# A nanobody against an actinomycete DinB family protein

The surface covered by this nanobody was built from several helices, a pair of strands and neighboring loops, with aromatic side chains lying among charged and polar ones. It belonged to a DinB family protein from Actinomycetes. All structures and binding effects here were computed, not measured.

Target sequence: MLARDDVAVRPAPAVWSPLEYACHVRDVFVVFADRATLMLTEDGPRFADWDQDAAAIAGRYWEQDPHRVAEELAEQGSHLSAVFAAVPPQSWARTGLRSNGSSFTVDSLGRYLLHDVVHHVADVSG

Starting nanobody: EVQLVESGGGLVQPGGSLRLSCAASGFTISNYVMAWFRQAPGKEREFVAESFRGGMLNYGASVVGRFTMSRDDSKNTVYLQMNSLRAEDTAVYYCAAQDPLNPSDLPDYWGQGTLVTVSS

Modelled complex:
């Protein structure tokens, strides 16, 4: 139901509500779009760490408007797709470094997003 | 309770091989990024390898070509095959797991570690 009263209600204290989860996925899409863009515009950039629990608190996810969040989620998903659709052929090998020492290329980041992130969202939402 | 339990560490001579195992319980590894890290005495923890859900593998520059990571989702276990071992590979090796929707530097779960010593 689109106007359900319980969309912001956690099923358990340690389990995000549907609203909080949607906010999280929206913001994860922003993080990955920013990382991809950074790899395309800088040589071998180091990514800033991102703390998902701090982001949820700072963003007050439990208070956000579900209709607005749904729109933003679709917008950020489309933006992320557009970033990868615009990658020039010579740029897929460009790199970026996570602060834990693991690295991505634009190509491996795209594969990670498709296989690990998008399928994980589909599995949980199912 | 989530647990990651490493095994297979030990003393080995330079040029030798070891195979590490990490058994997971309390969650299924199939939906996680699984990784190996190591920490030598007095040094910061170093990325060794990771295995993504889609089968993609990533290795640290110091081990690429010598180490091979694999996973067996049906046994809820990951492995690290370490070949051509060198003295600088001496470290405690940690298994780790990370939710793919968590872009944090720190994995969500860590094992207790298994010691690998490479010495003549």
């Amino acid at each position: 139901m689109l106007a359900r009263d319980d969309v912001a209600v956690r099923p358990a204290p340690a389990v995000w509500s549907p609203l909080e989860y949607a906010c999280h996925v929206r913001d994860v899409f922003v993080v990955f779009a920013d990382r991809a863009t950074l790899m395309l515009t800088e040589d071998g950039p180091r990514f800033a760490d991102w703390d998902q629990d701090a982001a949820a608190i700072a963003g007050r996810y439990w208070e956000q408007d579900p209709h607005r969040v749904a729109e933003e989620l679709a917008e950020q998903g489309s933006h992320l797709s557009a970033v990868f659709a615009a990658v020039p052929p010579q740029s897929w090998a460009r790199t970026g470094l996570r602060s834990n020492g693991s690295s991505f290329t634009v190509d491996s980041l795209g594969r990670y997003l498709l296989h690990d992130v998008v399928h994980h969202v589909a599995d949980v939402s199912g | 309770e989530v647990q990651l339990v490493e095994s297979g560490g030990g003393l080995v001579q330079p040029g030798g091989s070891l195979r590490l195992s990490c058994a997971a319980s309390g969650f299924t590894i199939s939906n996680y990024v699984m990784a190996w890290f190591r920490q030598a005495p007095g040094k910061e923890r170093e990325f060794v390898a990771e295995s993504f859900r889609g089968g993609m593998l990533n290795y640290g520059a110091s081990v690429v070509g010598r180490f091979t990571m694999s996973r067996d989702d049906s046994k809820n276990t990951v492995y690290l095959q370490m070949n051509s071992l060198r003295a600088e590979d001496t470290a405690v090796y940690y298994c780790a797991a990370q939710d793919p929707l968590n872009p944090s530097d720190l994995p969500d779960y860590w094992g207790q570690g298994t010691l690998v010593t490479v010495s003549s």

Numbering runs sequentially along each chain, without an antibody scheme. Mutations always refer to the binder. Each mutant was compared with the incumbent, the best design up to that point, beginning with the starting nanobody.

## 1. G54T+N58S+S104R

In the binder's CDR2, the G54 backbone hydrogen-bonded to target D116, and N58 to target S102 and S103. In CDR3, S104 grazed target D49, W50 and R98. The mutant came out far behind in the prediction, with no reliable pose. Threonine may have crowded a spot suited to glycine, though the three effects could not be separated.

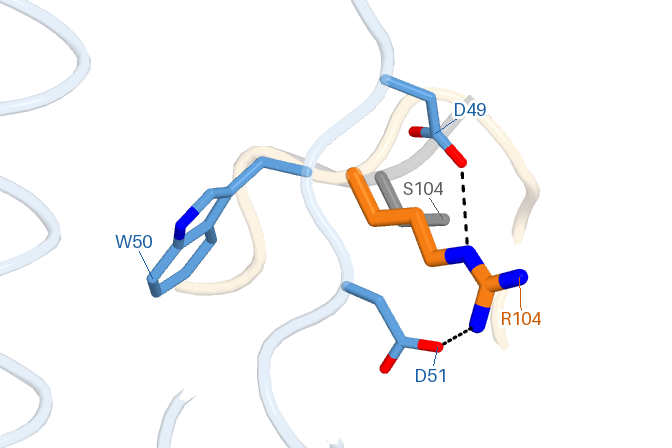
S104R near target D49, W50 and D51, with the old side chain gray, the new one orange and target residues blue. Here and below, any dashes link polar atoms that lie close in one sampled model; some don't hold up in repeat predictions, and the text doesn't count them.

## 2. D99E+P100M+L101Q+P103S

In CDR3, D99 brushed target H120, and P100 rested on target Y112 and D116. Binder L101 met target Y21, H120 and V121, while P103 lay against target V31 and W50. The mutations were predicted to weaken binding greatly. The docking became uncertain, perhaps because the loop lost both stiffening prolines and some hydrophobic surface.

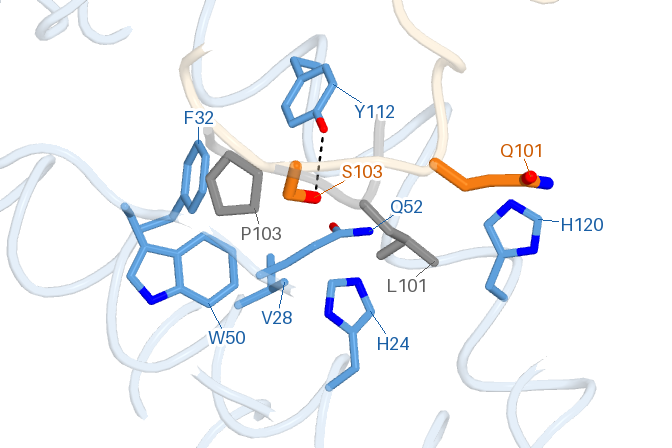
L101Q+P103S among target H24, V28, W50 and H120.

## 3. E50R+F52Y+N102F

In CDR2, E50 formed a salt bridge with target R98, and F52 leaned on target F104 and Y112. CDR3's N102 touched target Q52. This mutant underperformed severely in silico and could not be placed reliably. Facing the target's arginine with another arginine was a plausible cause.

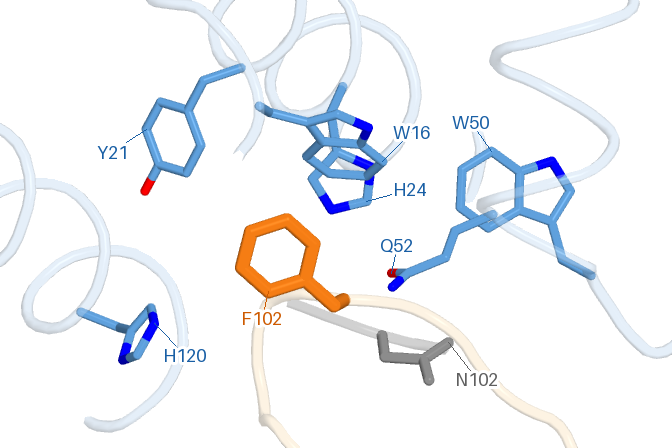
N102F, overlaid on the earlier pose, near target Y21, H24 and Q52.

## 4. F52K+G54Y+Q98Y

These mutations replaced binder F52 at the target's aromatic pair, G54 beside target D116, and CDR3's Q98, which hydrogen-bonded to target R98. They were predicted to destabilize the complex greatly. No dependable pose emerged. Lysine would bring charge to an aromatic patch, and tyrosine may not have fitted in glycine's place.

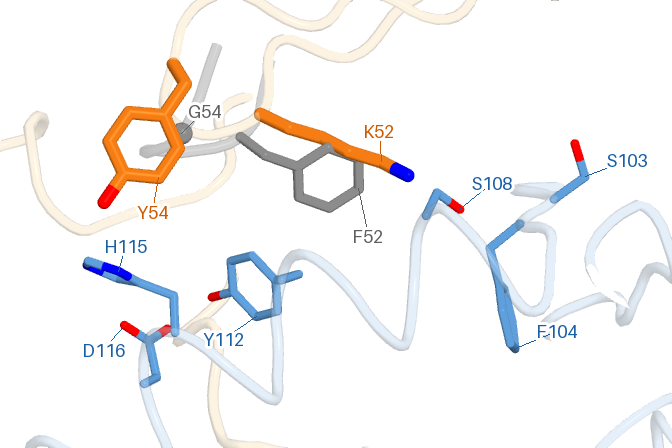
F52K+G54Y beside target F104, Y112, H115 and D116.

## 5. Q98V+D99S+N102L+S104N

In CDR3, Q98 bonded to target R98 and N102 met target Q52, while D99 and S104 made only glancing contact. The mutant fell far behind in the prediction. Its placement was unresolved, leaving no contacts to explain why, although valine and leucine both removed polar groups facing polar partners.

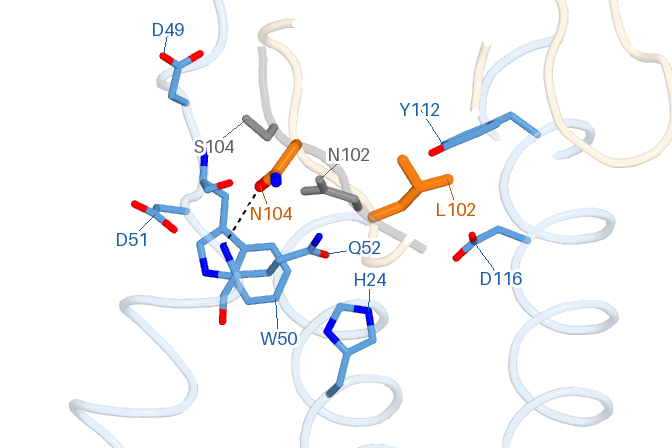
S104N+N102L near target D49, W50 and Q52.

## 6. N58L+L101R+P103V

Binder N58 hydrogen-bonded to the target strand at S102 and S103. In CDR3, L101 lay by target Y21, H120 and V121, and P103 by target V31 and W50. The combination was predicted to strengthen binding, and it became the incumbent.

Binder L58 now contacted target F104, and V103 nestled against target V28, W50 and H120. The backbones of binder R101 and V103 bonded to target Q52. Elsewhere, binder S104 gained a hydrogen bond to target D49 and D105 a salt bridge to target R35, while E50 and Q98 lost hydrogen bonds. Better hydrophobic fit and a resettled CDR3 may have outweighed those losses; valine also offers a backbone NH that proline lacks.

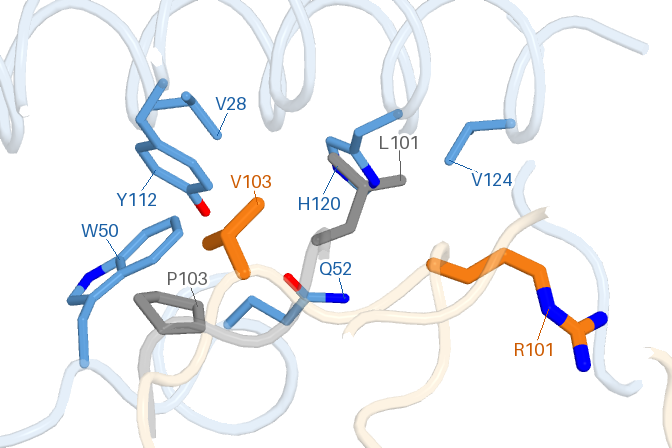
L101R+P103V near target V28, W50, Q52 and H120, with the old binder overlaid on the new pose.

## 7. S104A+D105T+L106S

In CDR3, S104 hydrogen-bonded to target D49, D105 paired with target R35 and R98, and L106 covered target D49, S99 and N100. Replacing them was predicted to weaken binding sharply. The model found no convincing pose, possibly because a hydroxyl, a charge and a nonpolar contact went together.

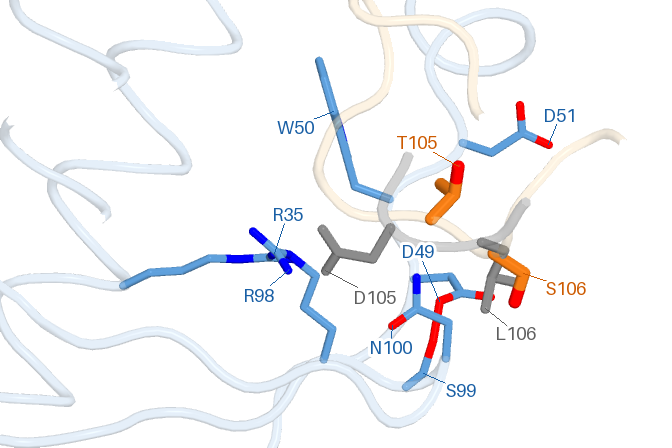
D105T+L106S near target R35, D49, R98 and N100.

## 8. F52I+D105Q+L106K

Binder F52 sat against target F104, Y112 and D116. D105 held its salt bridges, and L106 lay along the target's loops. The mutant underperformed by a wide margin in silico, with no settled pose. Glutamine could not reproduce aspartate's charge, and lysine added a positive one near the target's arginines, either of which may have hurt.

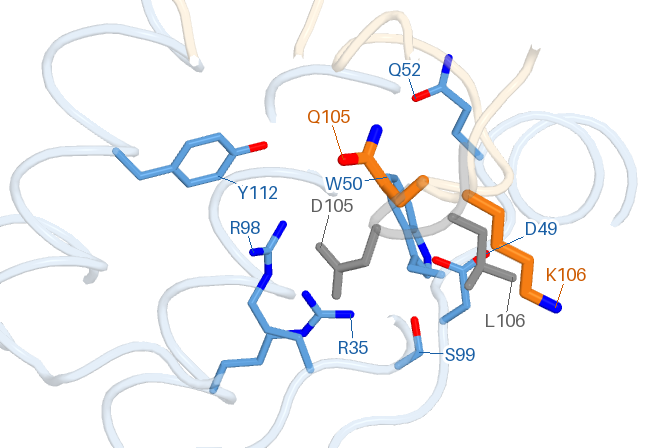
D105Q+L106K, overlaid on the earlier pose, near target R35, D49 and R98.

## 9. V33W+F52Y+G54H

V33 in CDR1 skimmed target D116. In CDR2, F52 occupied the aromatic patch and the G54 backbone now bonded to target H115. The mutant came out far behind in the prediction, its docking uncertain. Every mutation added bulk, suggesting limited room along this target helix.

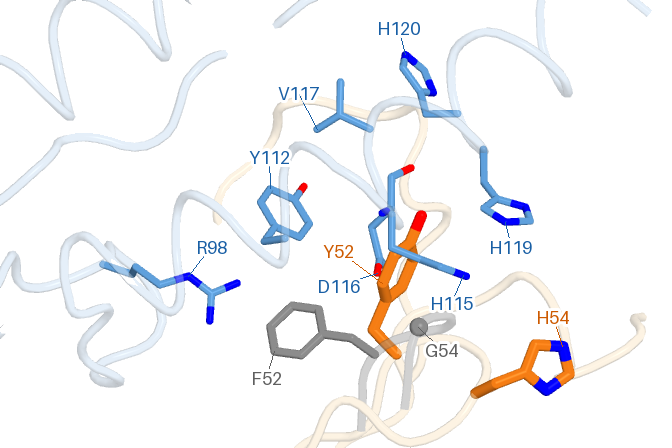
F52Y+G54H, overlaid on the earlier pose, beside target Y112, H115 and D116.

## 10. E50R+G54H+N102Y+V103A

Binder E50 paired with target R98, and G54 bonded to target H115. N102 lightly touched target Q52 and H120, while V103 sat against target V28, W50 and H120. The mutations were predicted to destabilize the complex severely. No trustworthy pose remained; charge reversal, crowding and lost hydrophobic contact were all candidate causes.

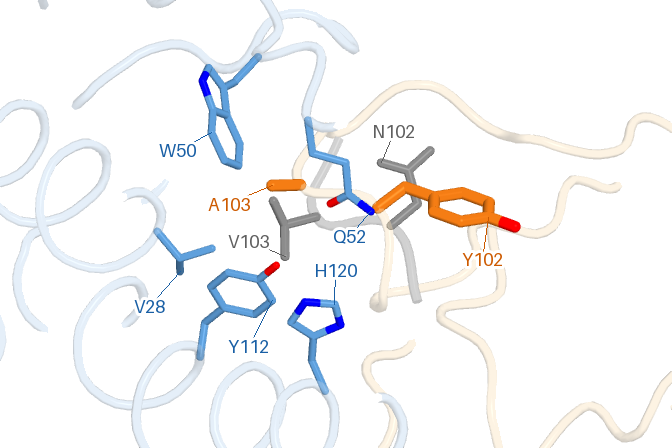
V103A+N102Y, overlaid on the earlier pose, near target V28, W50 and Q52.

## 11. R53V+M56L+L106I

In CDR2, R53 made salt bridges with target D116 and D123, and M56 lay across target S108, R111 and Y112. CDR3's L106 covered target D49, S99 and N100. This mutant outperformed the incumbent in silico and replaced it.

Binder V53 kept only a backbone bond to target D116, L56 reached target F104 as well as S108 and Y112, and I106 made little contact. Binder R101 shifted from target Q52 to Y21 and H24, and D105 lost its bridge to target R35. The lost salt bridges were apparently dispensable, and leucine on the aromatic patch may have contributed to the gain.

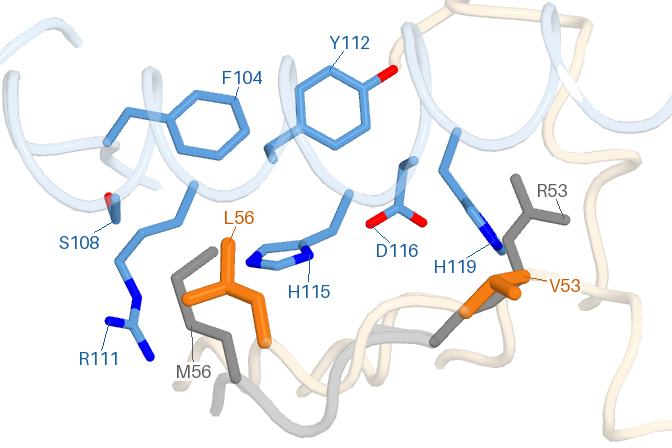
M56L+R53V near target F104, S108, Y112 and D116.

## 12. F52V+V53R+R101M

Binder F52 contacted target F104, Y112 and D116, and the V53 backbone bonded to that aspartate. R101 lay on target Y21 and H120. The mutant was predicted to weaken binding considerably.

Binder R53 regained its bridge to target D116 and M101 reached target W16 and Y21, but V52 retained only target Y112, and G54 lost its backbone bond to target D116. Since an earlier incumbent had carried R53, losing the ring or the charge at 101 seemed a likelier cause.

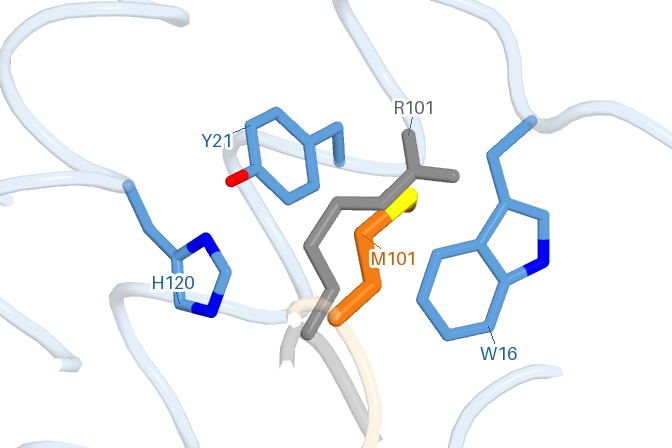
R101M near target W16, Y21 and H120.

## 13. E50A+L56F+S104D+D105R

Binder E50 and D105 both paired with target R98, L56 lay on the aromatic patch, and S104 bonded to target D49. The mutant finished far behind in the prediction and lacked a credible pose. Electrostatics offered a likely reason: target R98 lost both acidic partners, and a new acid faced target D49.

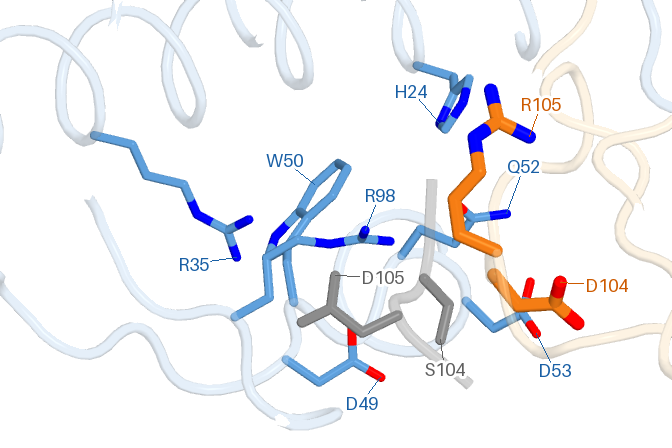
D105R+S104D, overlaid on the earlier pose, near target R35, D49 and R98.

## 14. N31G+L57T+N102S

N31 in CDR1 and L57 in CDR2 had no lasting target contact, while CDR3's N102 touched and hydrogen-bonded to target Q52. The mutant came out about level in the prediction, so the incumbent stayed. Serine preserved the hydrogen bond and the other two positions remained unengaged, which may explain the tie. Binder F52 lost contact with target D116 at no evident cost.

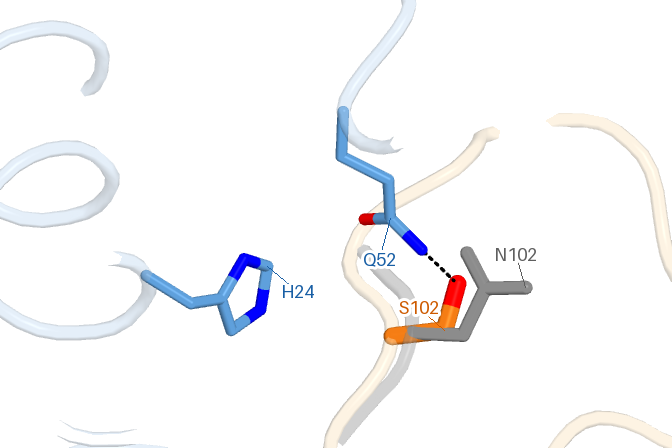
N102S near target H24 and Q52.

## 15. R101W+N102T+D105Y

In CDR3, R101 rested on target Y21 and H120, N102 bonded to target Q52, and D105 engaged target D49, R98, S99 and N100. The mutations were predicted to destabilize the complex greatly. The pose became unreliable, perhaps because two bulky rings replaced charged residues, including the loop's main polar anchor.

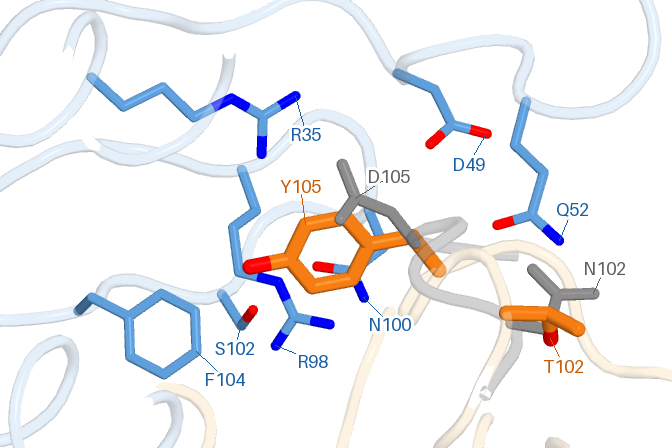
D105Y+N102T, overlaid on the earlier pose, near target D49, Q52, R98 and N100.

## 16. I29V+V33N+R101K+N102S

In CDR1, I29 made no steady contact and V33 grazed target D116. In CDR3, R101 met target Y21, H24 and H120, and N102 bonded to target Q52. The mutant came out ahead in the prediction and became the incumbent.

Binder V29 and N33 remained peripheral. K101 kept target Y21 and H24, and S102 kept target Q52. Binder S104 gained a backbone bond to that glutamine, and framework F47 added contact with target G101. The shorter side chains may have let CDR3 settle better, although N102S had brought no gain in mutant 14.

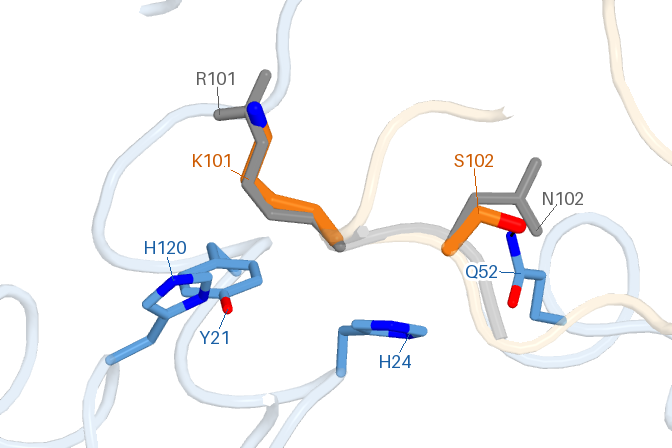
R101K+N102S near target Y21, H24, Q52 and H120.

## 17. K101Y+D105Q+I106Y

In CDR3, K101 lay on target Y21, D105 bridged to target R98, and I106 just reached target D49. The mutant underperformed heavily in silico.

Binder Y101 added a hydrogen bond to target D123, and Y106 one to the target's S99 backbone. Q105 stayed beside target R98 but could not form the salt bridge. The new contacts apparently failed to compensate for the lost charges.

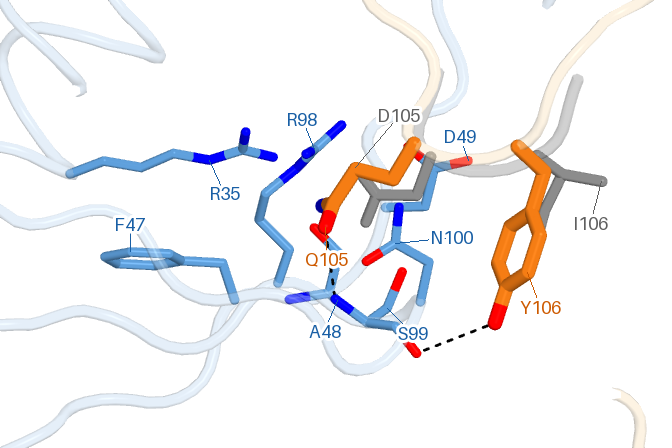
D105Q+I106Y near target D49, R98, S99 and N100.

## What this target wants from a binder

The best design was mutant 16, which also carried the mutations of mutants 6 and 11. It came out far ahead of the starting nanobody in the prediction, with a confidently modelled interface.

Final nanobody: EVQLVESGGGLVQPGGSLRLSCAASGFTVSNYNMAWFRQAPGKEREFVAESFVGGLLLYGASVVGRFTMSRDDSKNTVYLQMNSLRAEDTAVYYCAAQDPKSVSDIPDYWGQGTLVTVSS

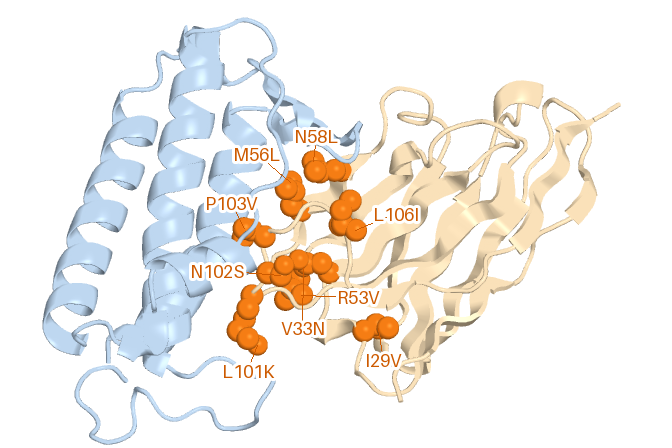
The whole final complex, with the target pale blue, the binder pale orange and side chains that differ from the start as orange spheres.

Because mutations always came in groups, preferences at single positions remained inferences. The predictions favored acids at binder 50 and 105, flanking target R98, with D105 also bonding to the target loop at S99 and N100. Framework F37 and F47, never varied, rested on that same turn.

Against target F104 and Y112, the predictions favored phenylalanine at binder 52 and leucines at 56 and 58, with glycine at 54 bringing the backbone up to target D116. In CDR3, they favored lysine or arginine at 101 along target Y21, and valine at 103 against target V28, F32 and W50. Small polar residues suited binder 102 and 104, where they hydrogen-bonded to target Q52 and D49.

The predictions argued against removing or reversing either acid, replacing F52, enlarging G54, or putting aromatic rings at binder 101 and 102. Every mutant with such a change fell far behind, even when it formed new contacts.